Mutating a nanobody against a DUF4387 domain

The nanobody covers a surface built from loops, a few strands and a short stretch of helix, where aromatic and aliphatic side chains lie beside charged ones. The target is a DUF4387 domain-containing protein from the Terrabacteria group. Plausible as they may seem, all the structures and binding effects here are computed, and none is measured.

Target sequence: MNTIEQTVKYIRSKNAGPFWLTIDAFCNSAEDTRKVADAFEREREFIAHTYKVKPEDILVFCLNDIQVAKVSFPRVPIEGSRDERDMHGGQQYVSLLDILC

Starting nanobody: QVQLQESGGGSVQAGGSLKLSCAASGRISSVYSIGWFRQAPGQDREFVATIYLSGLAYYADSVKGRFTISRDNAKNTGYLQMNSLKPEDTAVYYCAATVTLEDDPDELKLYWGQGTQVTVSS

Predicted starting complex, target first:
Amino acid sequence: MNTIEQTVKYIRSKNAGPFWLTIDAFCNSAEDTRKVADAFEREREFIAHTYKVKPEDILVFCLNDIQVAKVSFPRVPIEGSRDERDMHGGQQYVSLLDILC
Amino acid sequence: QVQLQESGGGSVQAGGSLKLSCAASGRISSVYSIGWFRQAPGQDREFVATIYLSGLAYYADSVKGRFTISRDNAKNTGYLQMNSLKPEDTAVYYCAATVTLEDDPDELKLYWGQGTQVTVSS
């Protein structure tokens, strides 16, 4: 059983407009893509706790044709606190790297 | 291919109320969030409120307790009830919706409305 970091080719976070953050996991095969997407689904409660969102607002997409697993969720920094400014959108994927898939 | 139709703006006296609407139409698979920003002359666009599909809503500190955002998922429409309006609320209010399209249901897309003027007189 490997971590997401050990499984993916490349992983990134990016803002999806003002209200959403998306984490894209670029995989090496359709099988790995499914494993990562299934891991995102299995760990929905962990992801919700980590990013302080409701599990119901976490979106998981598995794009086998281009070998990308995506997870999207509300952006916590919408309220604009100083502490939230330290969580840069481009680095948000780091909290997911140790998830087993 | 998606249009956000905004309505409900206008002029009121301080202390009054207005209700904005934002209706998303087109080849939409789902509307995952609807929110508003506002922009007063000479100022940057500022966040007002957003509501997610779950009903979870967030508000800017400047409007908490006075504004309420809601949504009707069957109509793909969001509503912003604005009570206890102040002259400082005068701005153009822009709806923003995050959706997925029927022919691209795995990608979040952002659409903006045309803006609606809200004017609050002393």

Numbering runs sequentially along each chain, without an antibody numbering scheme. Mutations are always in the nanobody, whose three binding loops are CDR1, CDR2 and CDR3. Residues written like Trp20 belong to the target unless assigned to the nanobody. Each round is compared with the working design, the best so far.

Round 1 changes tyrosine 58 to glutamate in CDR2 and leucine 108 to tryptophan in CDR3. The tyrosine grazes the target's Lys52, and the leucine lies against Ala16 and Trp20. The pair scores below the working design. The tryptophan adds Leu59, Phe61 and a hydrogen bond to Ser72, and the glutamate meets Ile78, but the nanobody's Ser33 loses Trp20. Extra contacts need not mean a better fit.

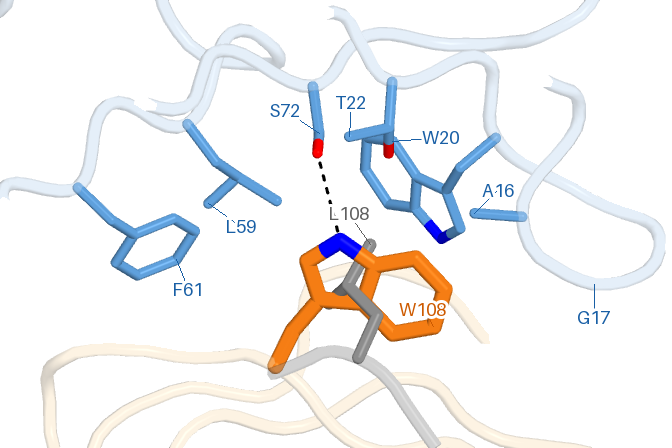
Leucine 108 to tryptophan near Trp20, Phe61 and Ser72, with the old side chain gray, the new one orange and target residues blue. These views use one predicted model apiece and draw its polar contacts as dashes; only those that persist from model to model count as bonds in the text.

Round 2 takes serine 33 to alanine in CDR1 and leucine 110 to phenylalanine in CDR3. The serine hydrogen-bonds to Trp20, and the leucine rests on Pro18. The score hardly moves. The alanine touches Phe19 and Trp20, and the phenylalanine spreads over Ala16, Gly17 and Pro18. The nanobody's Thr98 now bonds to Trp20, perhaps replacing the lost bond.

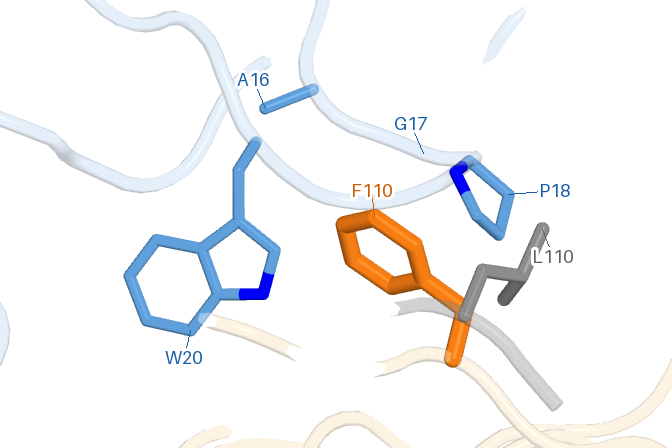
Leucine 110 to phenylalanine beside Ala16, Gly17 and Pro18.

Round 3 combines glycine 35 to asparagine in CDR1 with leucine 56 to tyrosine in CDR2. The glycine brushes Phe19, while the leucine contacts Lys54. This variant scores level with the working design. The asparagine only skims Pro18 and Phe19, and the tyrosine keeps Lys54, so the added bulk apparently finds little to do.

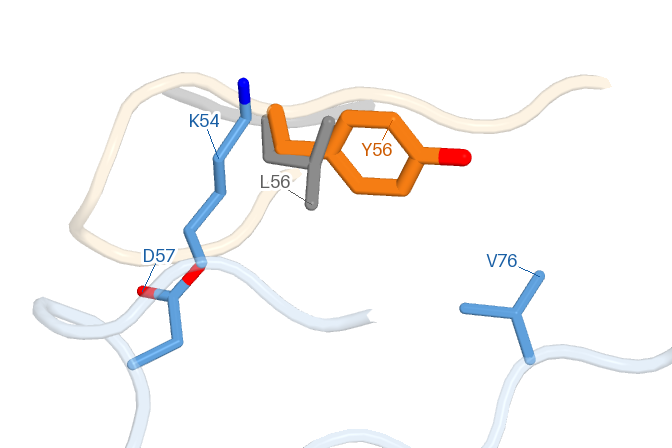
Leucine 56 to tyrosine near Lys54, Asp57 and Val76.

Round 4 changes serine 33 to tryptophan and, in CDR3, threonine 98 to valine. Both original residues touch Trp20. The result scores far below the working design. The new tryptophan meets Phe19 and Trp20, but the nanobody shifts, its valine scarcely reaches Trp20, and its Leu108 loses that ring. Crowding at 33, the missing hydroxyls, or both could be responsible.

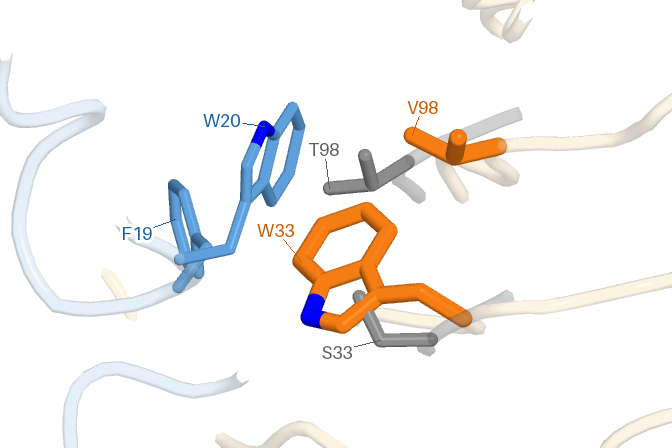
Serine 33 to tryptophan and threonine 98 to valine beside Phe19 and Trp20.

Round 5 tests tyrosine 52 to leucine in CDR2. The tyrosine lies against Phe19, Trp20 and Pro74 and hydrogen-bonds to the Phe19 backbone. The mutant falls far below the working design. Leucine touches only Asp57 and Pro74, suggesting that a branched chain cannot span this site as a flat ring does.

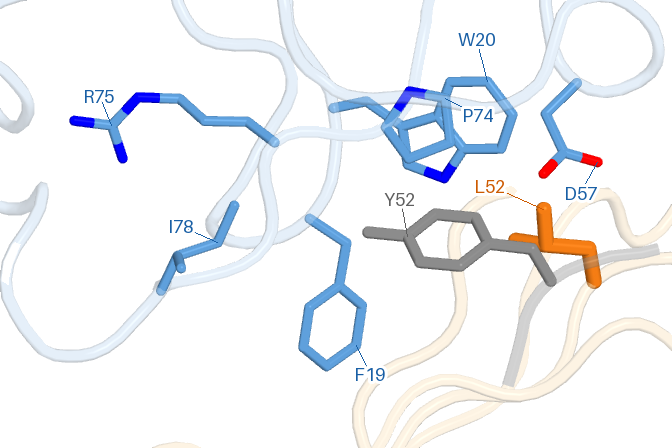
Tyrosine 52 to leucine among Phe19, Trp20, Asp57 and Pro74.

Round 6 pairs glycine 35 to alanine with serine 54 to lysine in CDR2. The glycine is just within reach of Phe19, and the serine hydrogen-bonds to Asp57 through both backbone and side chain. Together they score far below the working design. The alanine settles against Phe19 and the lysine against Glu56, but both Asp57 bonds vanish. That loss is a plausible cause, though the alanine may contribute.

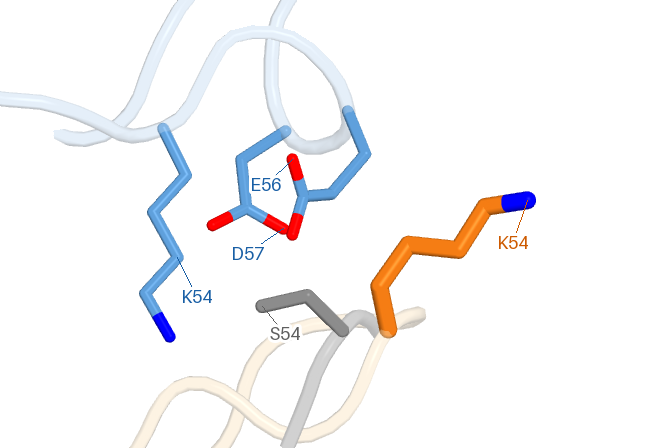
Serine 54 to lysine near the target's Lys54, Glu56 and Asp57.

Round 7 changes threonine 98 to serine, at a position resting on Trp20. It scores above the working design and is carried forward. The serine keeps that contact and adds a hydrogen bond to Trp20, while the nanobody's Ala96 gains Phe19. Removing a methyl group probably lets the hydroxyl turn toward the indole NH and the loop sit closer.

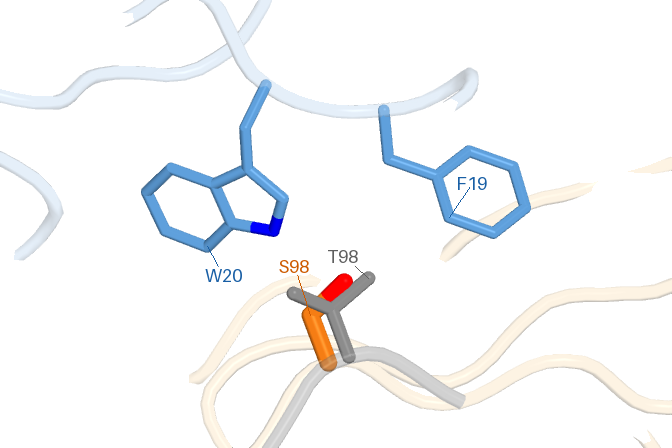
Threonine 98 to serine beside Phe19 and Trp20.

Round 8 brings serine 30 to arginine in CDR1 and leucine 110 to aspartate. The serine has no lasting target contact, and the leucine covers Pro18. The score drops far below that of the working design, and the complex cannot be modelled reliably. Placing a charge against nonpolar proline is a likely cost, but the arginine is not tested separately.

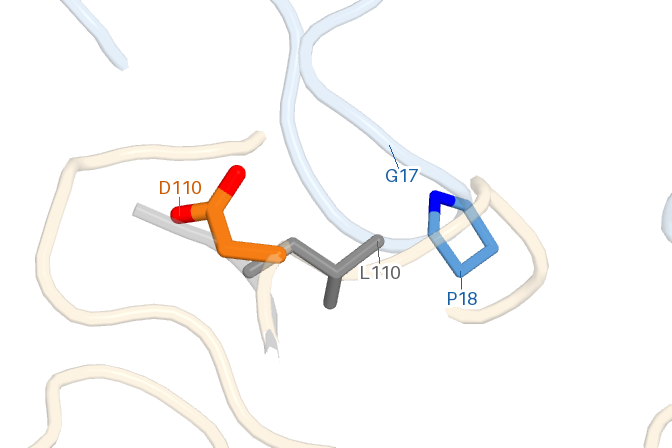
Leucine 110 to aspartate near Gly17 and Pro18, with the variant overlaid on the earlier design's pose.

Round 9 joins serine 33 to alanine with leucine 53 to arginine in CDR2. The serine bonds to Trp20, and the leucine grazes Asp57. The combination scores above the working design, so both mutations are kept. The alanine lies on Phe19, and the arginine hydrogen-bonds to the Glu56 backbone. The nanobody's Ser98 gains Phe19, while its framework residues Phe37 and Phe47 lose it. The whole interface seems to resettle, and neither mutation can claim the credit alone.

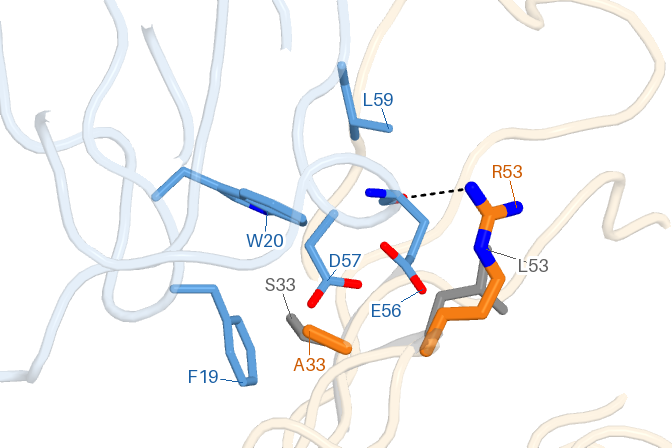
Serine 33 to alanine and leucine 53 to arginine near Phe19, Trp20, Glu56 and Asp57.

Round 10 turns tyrosine 32 to leucine in CDR1, where the ring contacts Trp20 and Leu59. The two designs score alike. Leucine keeps both partners, so hydrophobic bulk seems sufficient here.

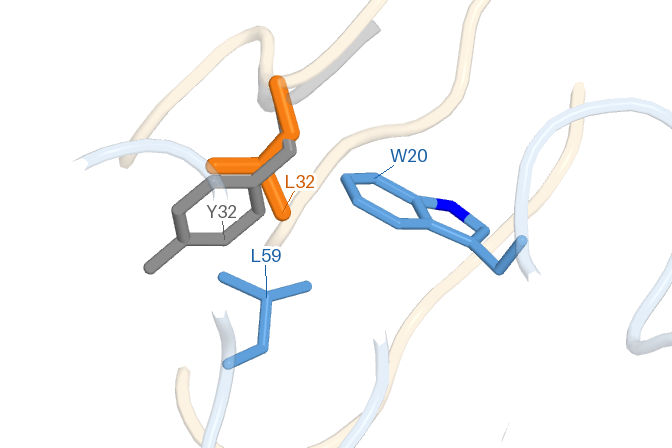
Tyrosine 32 to leucine beside Trp20 and Leu59.

Round 11 changes serine 54 to lysine and serine 98 to isoleucine. These serines hydrogen-bond to Asp57 and Trp20, respectively. The variant lands far below the working design, with no dependable binding position. Both small hydroxyl groups give way to larger chains, which may remove two anchors at once.

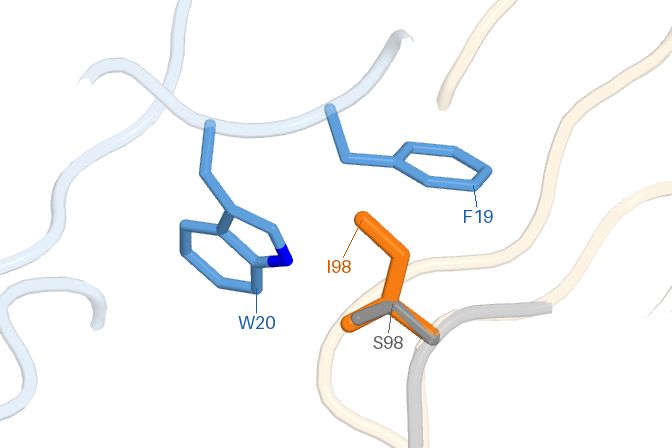
Serine 98 to isoleucine near Phe19 and Trp20, with the variant overlaid on the earlier design's pose.

Round 12 takes leucine 56 to phenylalanine and serine 98 to arginine. The leucine now sits against Val53 and Pro74, and the serine against Phe19 and Trp20. This pair scores far below the working design. The phenylalanine contacts Lys54 instead, and the arginine bonds to the Ala16 backbone in place of Trp20. The nanobody moves, and its Arg53 loses Glu56. Arginine may be too large here, although the phenylalanine could share the blame.

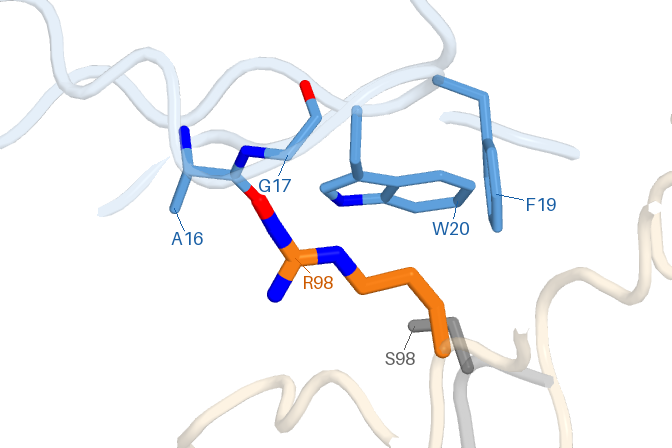
Serine 98 to arginine among Ala16, Gly17, Phe19 and Trp20.

Round 13 tries threonine 50 to glutamine, at a CDR2 position touching Phe19. The score is essentially unchanged. Glutamine keeps Phe19, reaches Pro77 and bonds to the Arg75 backbone. The cost of ordering a flexible polar chain may offset these gains.

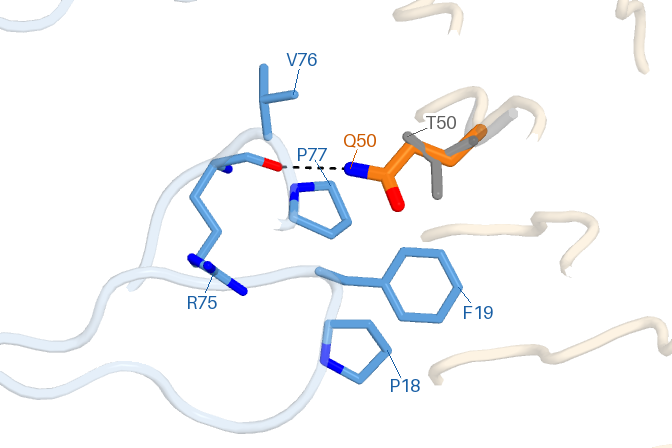
Threonine 50 to glutamine near Phe19, Arg75 and Pro77.

Round 14 returns arginine 53 to leucine and changes aspartate 106 to tyrosine in CDR3. The arginine bonds to the Glu56 backbone, and the aspartate touches Phe61. The variant scores on a par with the working design. The leucine bonds to Asp57 through its backbone, and the tyrosine keeps Phe61. Arginine therefore looks dispensable, unless the tyrosine masks its loss.

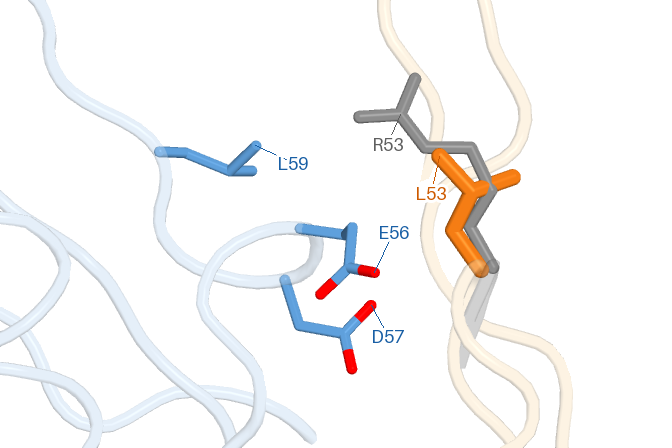
Arginine 53 to leucine near Glu56, Asp57 and Leu59.

Round 15 combines tyrosine 52 to glycine with alanine 96 to leucine in CDR3. The tyrosine now touches Phe19, Trp20, Asp57 and Pro74 and bonds to the Phe19 and Arg75 backbones, while the alanine contacts Phe19. The result is a score far below the working design's and no trustworthy model of the complex. Removing the ring probably leaves a gap, and the leucine may also crowd Phe19.

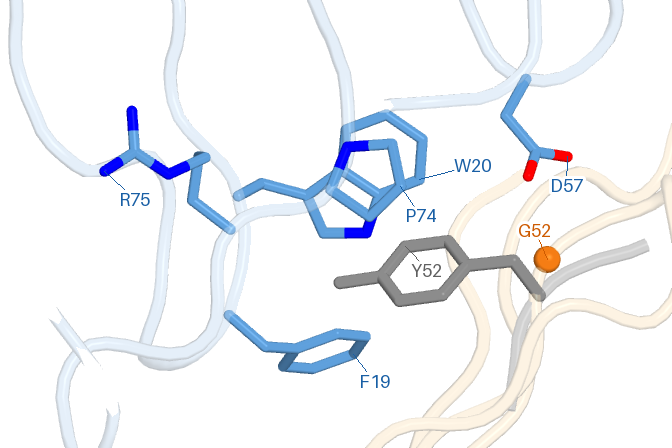
Tyrosine 52 to glycine among Phe19, Trp20, Pro74 and Arg75.

Round 16 changes aspartate 106 to glutamine, beside Phe61. It scores neither above nor below the working design. Glutamine keeps Phe61, adds Leu63 and bonds to the Cys62 backbone, but these contacts seem to count for little.

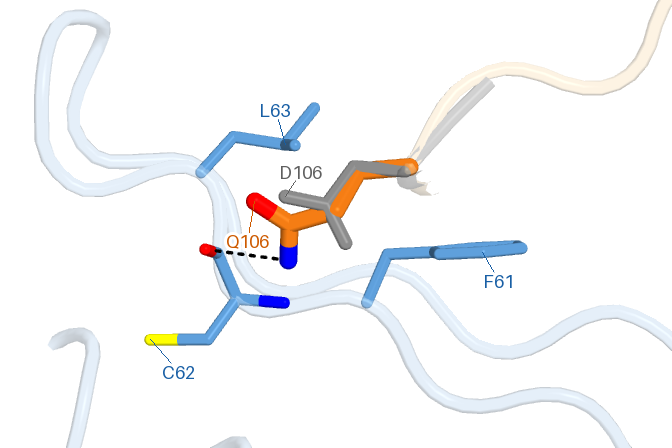
Aspartate 106 to glutamine beside Phe61, Cys62 and Leu63.

Round 17 mutates tyrosine 52 to isoleucine, replacing the ring that spans Phe19, Trp20, Asp57 and Pro74. The score sinks far below the working design's. Isoleucine retains only Pro74. As with leucine, hydrophobicity without the ring's shape appears insufficient.

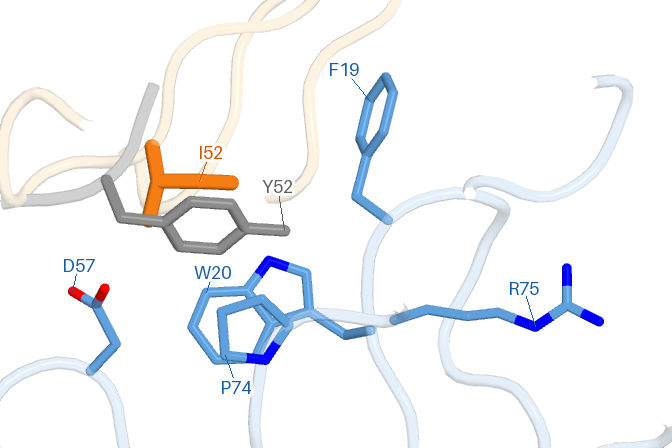
Tyrosine 52 to isoleucine among Phe19, Trp20, Asp57 and Pro74.

Round 18 takes tyrosine 52 to phenylalanine and, in CDR3, glutamate 107 to aspartate. The tyrosine makes its ring contacts and two hydrogen bonds, while the glutamate just brushes Phe61. The pair scores about even with the working design. Phenylalanine loses the bonds but keeps all four packing partners, and the aspartate has no stable contact. The ring evidently matters more than its hydroxyl.

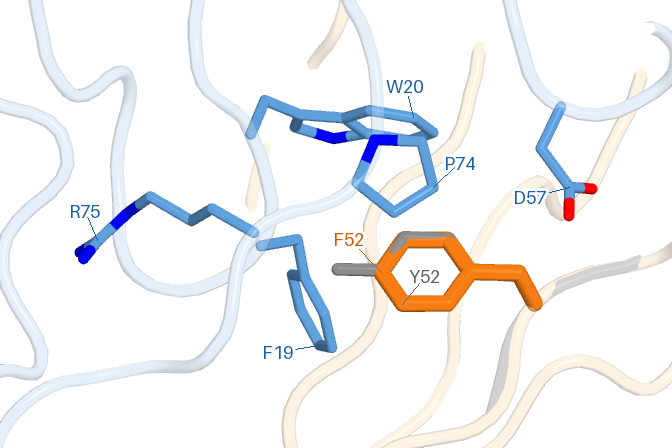
Tyrosine 52 to phenylalanine among Phe19, Trp20, Pro74 and Arg75.

Round 19 changes aspartate 106 to arginine, reversing the charge next to Phe61. The score holds steady. Arginine touches Leu63 instead, suggesting that this position is largely indifferent to charge.

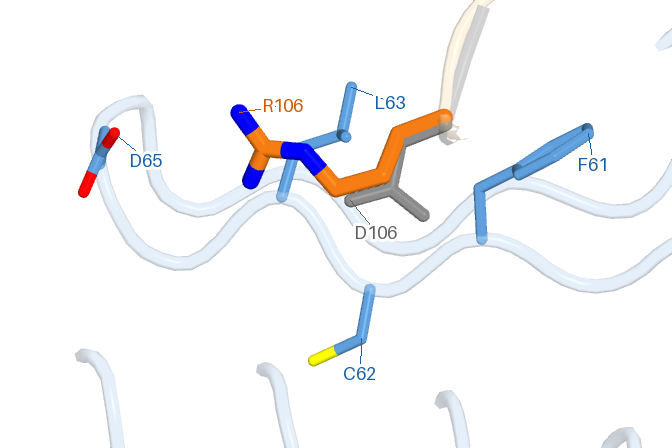
Aspartate 106 to arginine near Phe61, Leu63 and Asp65.

The best design overall comes from round 9 and carries serine 33 to alanine, leucine 53 to arginine and threonine 98 to serine. It scores far above the starting nanobody, and its interface is predicted with confidence.

Final nanobody: QVQLQESGGGSVQAGGSLKLSCAASGRISSVYAIGWFRQAPGQDREFVATIYRSGLAYYADSVKGRFTISRDNAKNTGYLQMNSLKPEDTAVYYCAASVTLEDDPDELKLYWGQGTQVTVSS

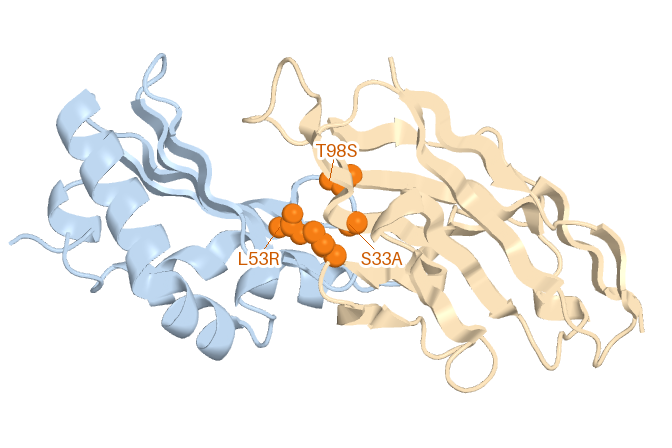
The final complex, with the target pale blue, the nanobody pale orange and the mutated side chains as orange spheres.

The predictions favor a close fit around the target's Phe19 and Trp20. On the nanobody, that means an aromatic ring at 52 reaching across to Pro74, a serine at 98 bonding to Trp20, and probably a small residue at 33. Hydrophobic side chains at 32, 108 and 110 cover the neighboring Leu59, Phe61 and Pro18, while serine at 54 holds Asp57. Positions 50 and 106 tolerate the changes tried, and 53 seems to accept leucine or arginine.

The clearest thing to avoid is an aliphatic residue at 52. Bulk at 33 or 98, lysine at 54 and aspartate at 110 also look unfavorable for predicted binding, though each appears only alongside a second mutation.